A binder for the IPT/TIG domain-containing protein from Alicyclobacillus faced a mixed chemical surface, where backbone groups, polar side chains and nonpolar patches lay close together. Any polar group stripped of water would need a new partner.

Target sequence: MWMLGASLIGHSISGQHVTTPAQSHSGIRATVISSEPSSEIQITLSGTIQNGALVLPVVLTQNVGGHTVTIKGSAMLDTGDQMAVTVDGTALEEAGEIPSNSVTIYGFGGSSQVRQYLDISIAPAQLSDAPFVSNITAYGGEEVIDQAVGGSAAQGTPYVACIGLPVLSQGTLVVHGNRWSWTYTPLM

Starting minibinder, 66 residues: MDEKITIRHGDITLIITKDEDGDNVFTFTDDDGNDLLEKVKKENDVLTIKDLIIFMRENSESFKVE

Predicted complex (target, then binder):
């Protein structure tokens, strides 16, 4: 079993070579690997489907001008949501001062005023140093989050965020039976 | 709690689950099935998830058991 990588001709690439002196080899590295070498950390989150939803405990952080607001709660993973992140702006504002703008969103049923929340980062609740979203602009408000999650949040799980397809598609989502998993590379 | 977190870096894997009391349970192995948790415990008095991730980044693919 052997591993071949890209050739680095004429360079003293010494990496983690054994204690013997590095031999000066001009090697051709063809990457034929019996097991995939990973140069990046991969994180797989998993759980069960709860009331028809993929639910992930998260920590949501807003950092604005050196002021940090952090909340914890549940996020819904929703491949049917075209927005990357929708947040519960009420929970953020109750946790501290945050800047926001109001914008008008138009739909088939009319228009709505929603707030924009700058510099939002989201990580799994147990891995606050491994965010899957960093410093993005999210849309928020209690009515906005309820629309994003289809109103089911009121029945047992108050969601602080909805994570949509633009985020989920940057990783690998598997749903099998009553279980789900999502694999991503953290933004550390 | 049914959640499970799996973290891979190179040839080492950290799995995090919860026991019945809500405490973290760690499984930390290489691709050969060797238990790496005792080596990390010898280097740290308190194990946090952050400590384990740092250990994985510093030791992946070059992990030395001796």
């Amino acid at each position: 079993m052997w591993m071949l990588g890209a050739s680095l001709i004429g360079h003293s690439i010494s990496g983690q070579h054994v204690t013997t002196p590095a031999q000066s080899h001009s090697g051709i590295r063809a990457t034929v690997i019996s097991s995939e070498p990973s140069s990046e950390i991969q994180i797989t989150l998993s759980g069960t489907i709860q009331n028809g939803a993929l639910v992930l405990p998260v920590v949501l952080t807003q950092n604005v001008g050196g002021h940090t607001v952090t909340i914890k709660g549940s996020a819904m993973l929703d491949t049917g949501d075209q927005m990357a992140v929708t947040v519960d702006g009420t929970a953020l504002e109750e946790a501290g001062e945050i800047p926001s703008n109001s914008v008008t969103i138009y739909g088939f049923g009319g228009s709505s005023q929603v707030r924009q929340y700058l510099d939002i980062s989201i990580a799994p609740a147990q891995l606050s140093d491994a965010p899957f979203v960093s410093n993005i602009t999210a849309y928020g408000g209690e009515e906005v989050i309820d629309q994003a999650v289809g109103g089911s949040a009121a029945q047992g799980t108050p969601y602080v965020a909805c994570i949509g397809l633009p985020v989920l598609s940057q990783g690998t989502l598997v749903v099998h039976g009553n279980r789900w998993s999502w694999t991503y590379t953290p933004l550390m | 709690m049914d959640e499970k977190i799996t973290i891979r870096h190179g040839d080492i894997t950290l799995i995090i689950t919860k026991d019945e009391d809500g405490d973290n349970v760690f499984t930390f192995t290489d691709d050969d099935g060797n238990d790496l948790l005792e080596k990390v415990k010898k280097e740290n008095d308190v194990l946090t998830i952050k400590d384990l991730i740092i250990f994985m980044r510093e030791n992946s693919e070059s992990f030395k058991v001796e």

All structures and binding effects here were computed, and would have to be confirmed by experiment. Initially, the binder's first strand paired with the backbone of target Gln42, Thr44 and Ser46, while its helix reached target Ile41, Asp129 and Met188. Each design mutated the baseline, meaning the best binder so far. Residues belong to the binder unless labelled as the target's.

The first design put lysine in place of Ile53, a helix residue resting against target Met188. This was predicted to hinder binding. No reliable pose emerged, possibly because a charge was poorly tolerated beside nonpolar side chains.

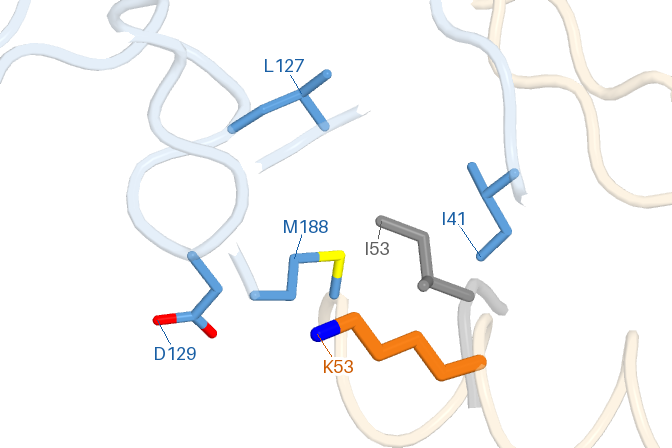
Lysine (orange) in place of Ile53 (gray), overlaid on the baseline pose, with target Ile41, Leu127, Asp129 and Met188 (blue). These views use one predicted model apiece and draw its polar contacts as dashes; only those that persist from model to model count as bonds in the text.

The next design put leucine, tyrosine and methionine in place of the strand-pairing Lys4, Thr6 and Arg8, and valine in place of Ile49, which contacted target Gln126 and Leu127 from the helix. Modelled binding was impaired. Without a dependable pose, no single mutation could be blamed.

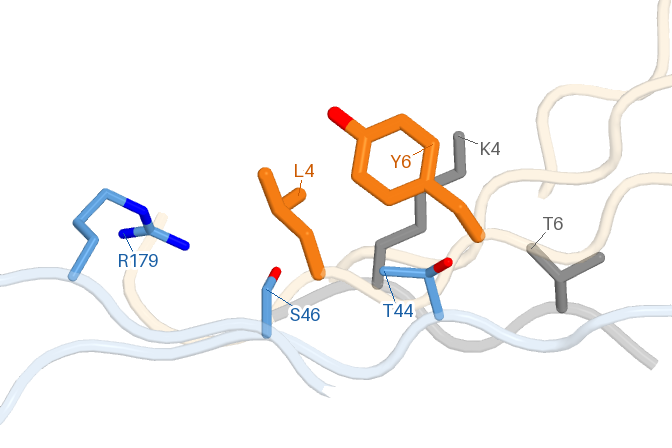
Leucine and tyrosine in place of Lys4 and Thr6, with target Thr44, Ser46 and Arg179.

Asparagine was tried in place of Ile5, which reached from the first strand to target Leu45, Gln126 and Leu127. Relative to the baseline, it was expected to bind worse. Its placement was uncertain, but a polar amide probably made a poor partner for two leucines.

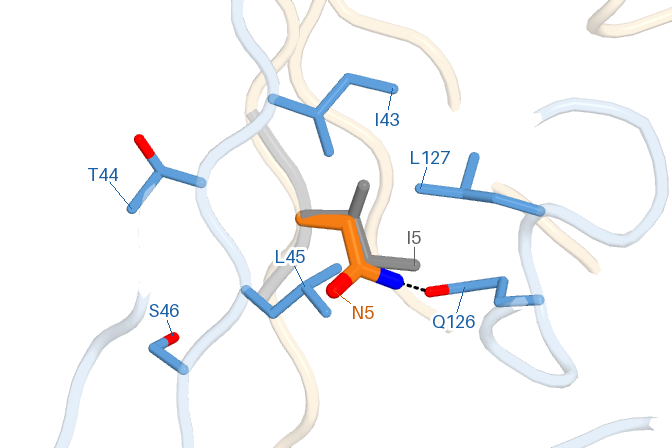
Asparagine in place of Ile5, with target Leu45, Gln126 and Leu127.

Leucine in place of Ile53, beside target Met188, left predicted binding about the same and was not kept. It only grazed target Ile41, Ala130 and Met188, suggesting that a similarly sized aliphatic group sufficed.

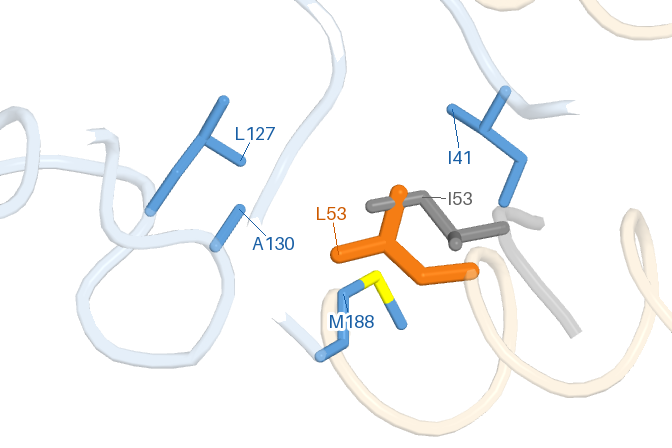
Leucine in place of Ile53, with target Ile41, Ala130 and Met188.

Asparagine in place of Ile5 returned alongside leucine in place of Ile7, which lay against target Ile43 and Leu127. Phenylalanine also replaced Ile16, marginally touching target Gln126 and Leu127, and asparagine replaced Glu61, which lacked stable contact. Together they greatly hindered computed binding. No pose was trustworthy, though disrupted nonpolar packing along the first strand was a plausible cause.

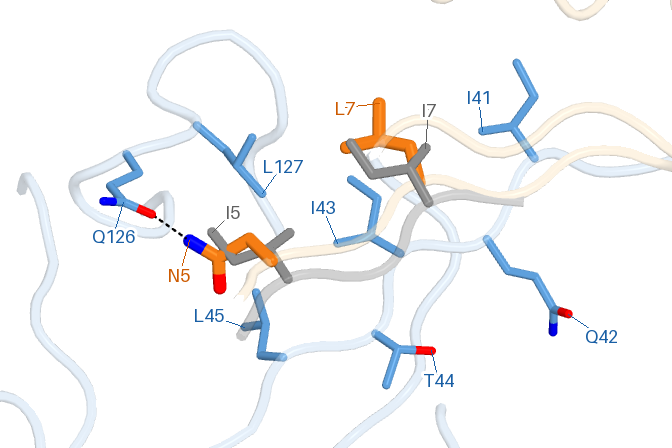
Asparagine and leucine in place of Ile5 and Ile7, with target Ile43, Leu45 and Leu127.

Another design put aspartate in place of Glu3, against target Pro57; methionine in place of strand-pairing Arg8; glutamine in place of Arg57, against target Ile41 and Met188; and asparagine in place of noncontacting Ser62. Essentially no net effect was predicted, and the baseline stood. Asp3 lost target Pro57, Gln57 retained target Ile41, and Asn24 lost its hydrogen bond to target Gln126. Met8 still paired with target Gln42, as a backbone interaction would allow.

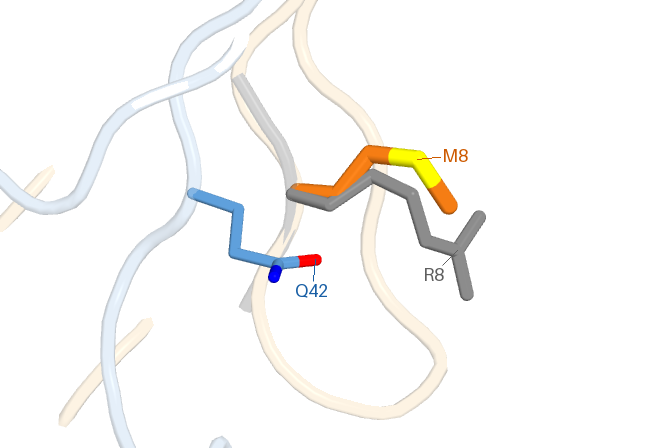
Methionine in place of Arg8, with target Gln42.

Leucine and tyrosine were next put in place of Ile5 and Ile7, both touching target Leu127. Tyrosine also replaced His9, against target Ser39, Glu40 and Ile41, and serine replaced Gly10, backbone-bonded to target Ser38. This design was expected to bind far worse. It found no convincing pose; added bulk or lost glycine flexibility may have disturbed the strand.

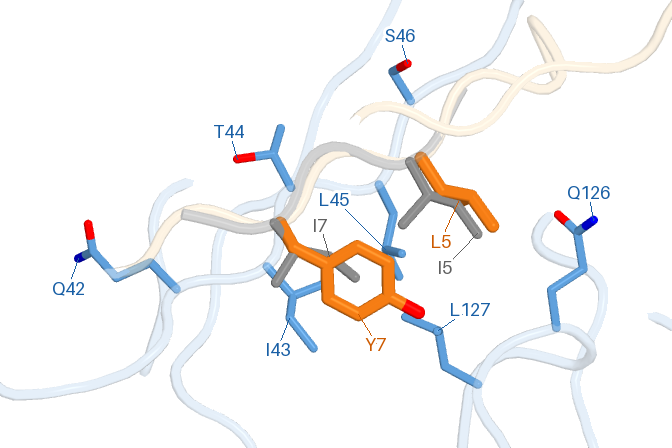
Leucine and tyrosine in place of Ile5 and Ile7, overlaid on the baseline pose, with target Ile43, Leu45 and Leu127.

Glutamine in place of Lys18, a second-strand residue against target Gln126, made no appreciable difference to modelled binding and was not adopted. The contact faded, suggesting that it had contributed little.

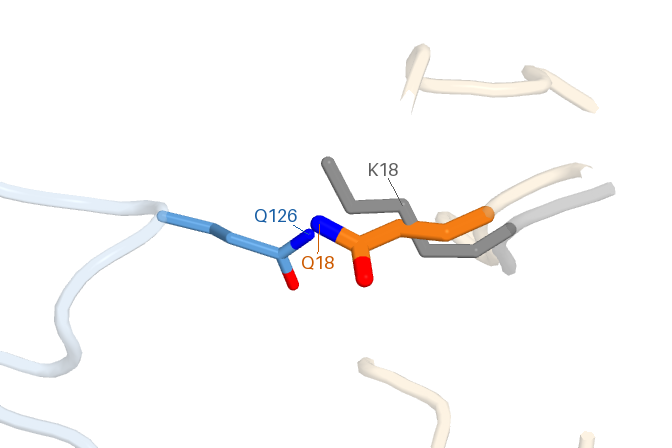
Glutamine in place of Lys18, with target Gln126.

In the loops, isoleucine was put in place of Glu3, beside target Pro57, while proline, isoleucine and serine replaced Met1, Asp35 and Thr48, none in steady contact. The combination greatly helped predicted binding and became the baseline. In a shifted pose, Ile3 nestled against target Ser46, Leu56, Pro57 and Trp180, and Pro1 met target Pro57. Ser48 and the Ile49 backbone hydrogen-bonded to target Asp129, while Ile35 remained unengaged. Nonpolar burial and these bonds probably outweighed losses such as the packing of Ile7 and Ile49 against target Leu127, although no mutation was isolated.

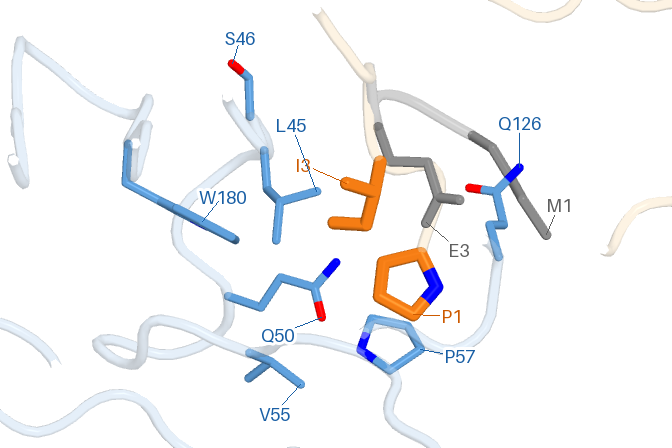
Isoleucine and proline in place of Glu3 and Met1, with target Leu45, Pro57 and Trp180.

The following design put methionine in place of Pro1, on target Pro57; leucine in place of Ile7, now skimming target Ile41 to Ile43; threonine in place of Arg8, paired with target Gln42; and valine in place of Ile53, now on target Ile41. Severe impairment was predicted. The pose moved, Thr8 lacked the backbone pairing, and His9 lost target Ile41. Met1, Leu7 and Val53 all made contacts, so a loosened strand end seemed the likelier cause.

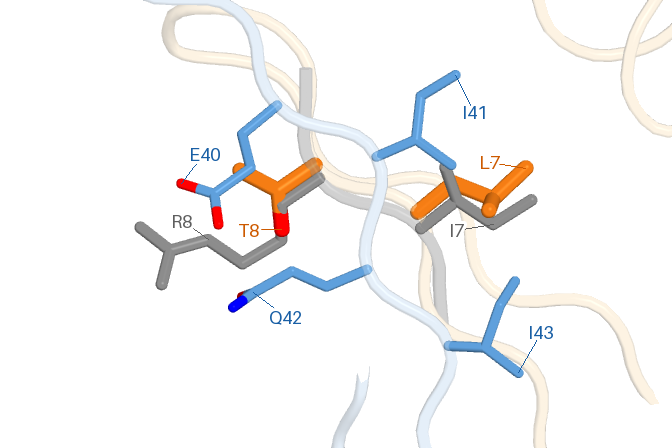
Threonine and leucine in place of Arg8 and Ile7, with the baseline overlaid on the new pose beside target Glu40 to Ile43.

Leucine in place of Ile7 was then combined with lysine in place of Leu47, a loop residue backbone-bonded to target Gln126. The pair was expected to bind worse than the baseline. Leu7 made only slight contact, the pose shifted, and both that backbone bond and the bond from Ser48 to target Asp129 disappeared, suggesting a dislodged loop.

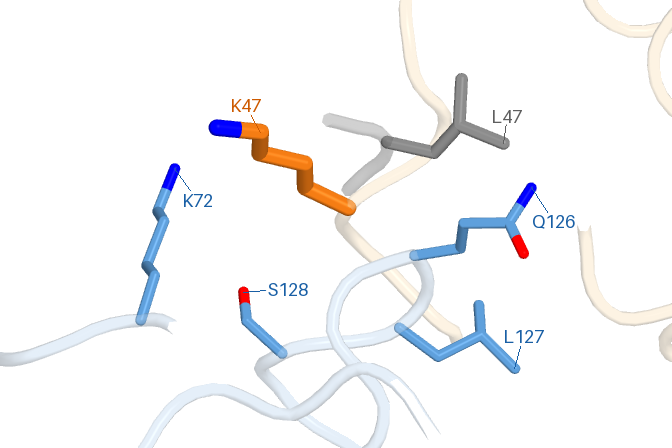
Lysine in place of Leu47, with target Lys72, Gln126, Leu127 and Ser128.

Histidine in place of Asp2, which brushed target Ser46 and Gly47, accompanied phenylalanine in place of Ile53, on target Ile41. Adding them made computed binding much weaker. Both positions kept their contacts, and Pro1 and Ile7 gained packing, but Ser48 lost its bond to target Asp129. The larger ring may have strained the helix's fit, though histidine's share was unknown.

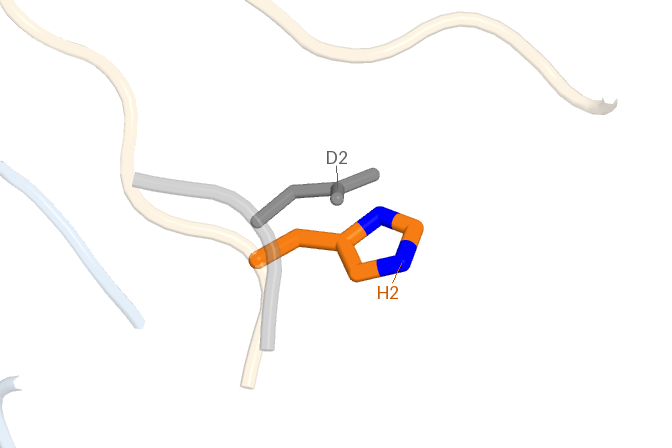
Histidine in place of Asp2, with no target residue near enough to show.

Isoleucine was put in place of Lys4, paired with target Ser46, and asparagine in place of Asp23, a noncontacting third-strand residue. These helped modelled binding, and both entered the baseline. Ile4 kept the backbone bond and Asn23 gained no partner, so the contacts did not explain the improvement.

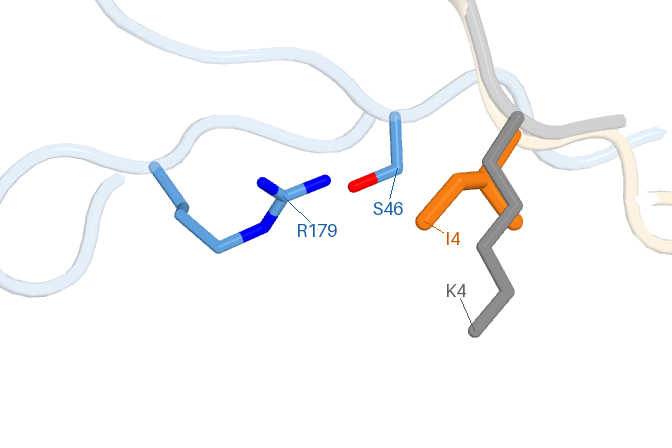
Isoleucine in place of Lys4, with target Ser46 and Arg179.

A further design put proline and leucine in place of Asp2 and Ile4, both by target Ser46; serine in place of His9, on target Ser39 and Ile41; and leucine in place of Ile53, on target Ile41. Predicted binding was impaired. Pro2 remained peripheral, Leu4 added packing against target Ser46, and Leu53 held its contact. Ser9 scarcely reached target Ile41, making its small size one possible cause.

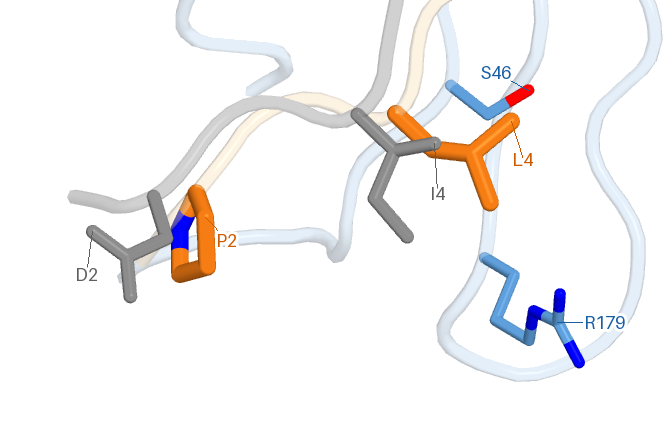
Leucine and proline in place of Ile4 and Asp2, with target Ser46 and Arg179.

Histidine in place of Gly10, lightly touching target Ser38 and Glu40, came with leucine in place of Val46, lightly touching target Gln126. With these loop mutations, the design was expected to bind far worse. His10 only brushed target Glu40 and Leu46 lost contact, while Ile5 and Leu47 gained packing. These changes did not account for so large a decline.

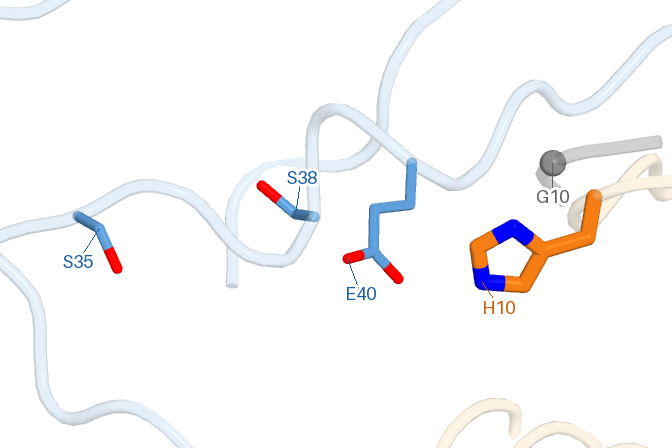
Histidine in place of Gly10, with target Ser35, Ser38 and Glu40.

Tyrosine was put in place of His9, on target Ser39 and Ile41, this time alone. It made predicted binding tighter and was retained. Tyr9 rested against target Ile41, where its larger, less polar ring may have provided better cover. Any such benefit had been hidden in the earlier combination.

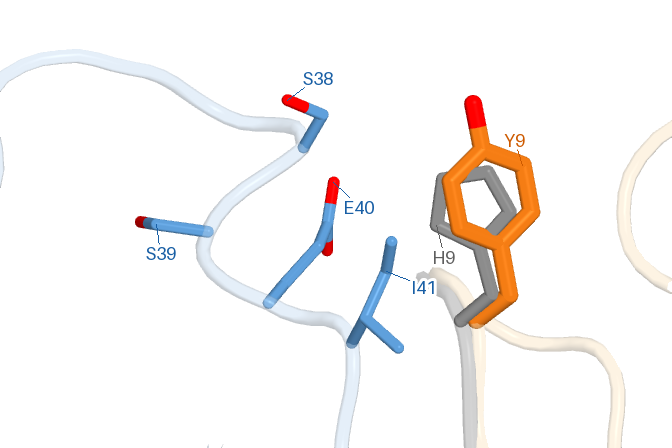
Tyrosine in place of His9, with target Ser38, Ser39, Glu40 and Ile41.

This design was the best overall, with a confidently modelled interface and far better predicted binding than the start. It carried the new residues Pro1, Ile3, Ile4, Tyr9, Asn23, Ile35 and Ser48.

Final sequence: PDIIITIRYGDITLIITKDEDGNNVFTFTDDDGNILLEKVKKENDVLSIKDLIIFMRENSESFKVE

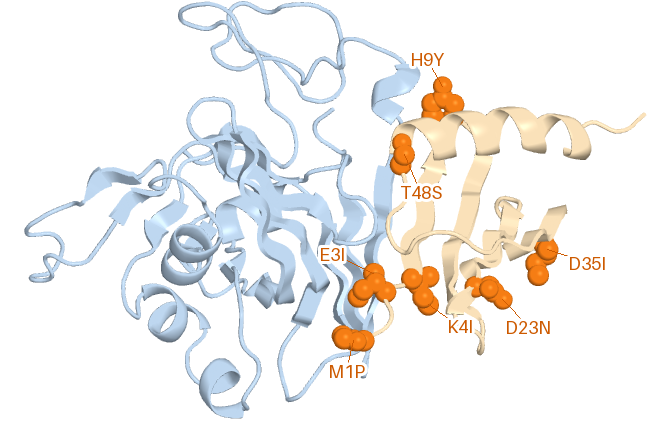
The final complex, with the target pale blue, the binder pale orange and mutated side chains as orange spheres.

The predictions favored a strand whose positions 4, 6 and 8 paired through the backbone with target Ser46, Thr44 and Gln42. Around those bonds they favored aliphatic side chains at position 3, against target Leu45, Leu56, Pro57 and Trp180, and at position 5, against target Gln126 and Leu127, plus tyrosine at position 9 over target Ile41. A second anchor came from the Leu47 backbone bonding to target Gln126, and from the small polar Ser48 and the Ile49 backbone bonding to target Asp129. Position 53 suited isoleucine or leucine.

The clearest things to avoid were a polar amide at position 5 and a positive charge at position 53. Designs that replaced Ile7 or Gly10, or carried Lys47 or Phe53, were also disfavored, although those mutations were only ever tested alongside others.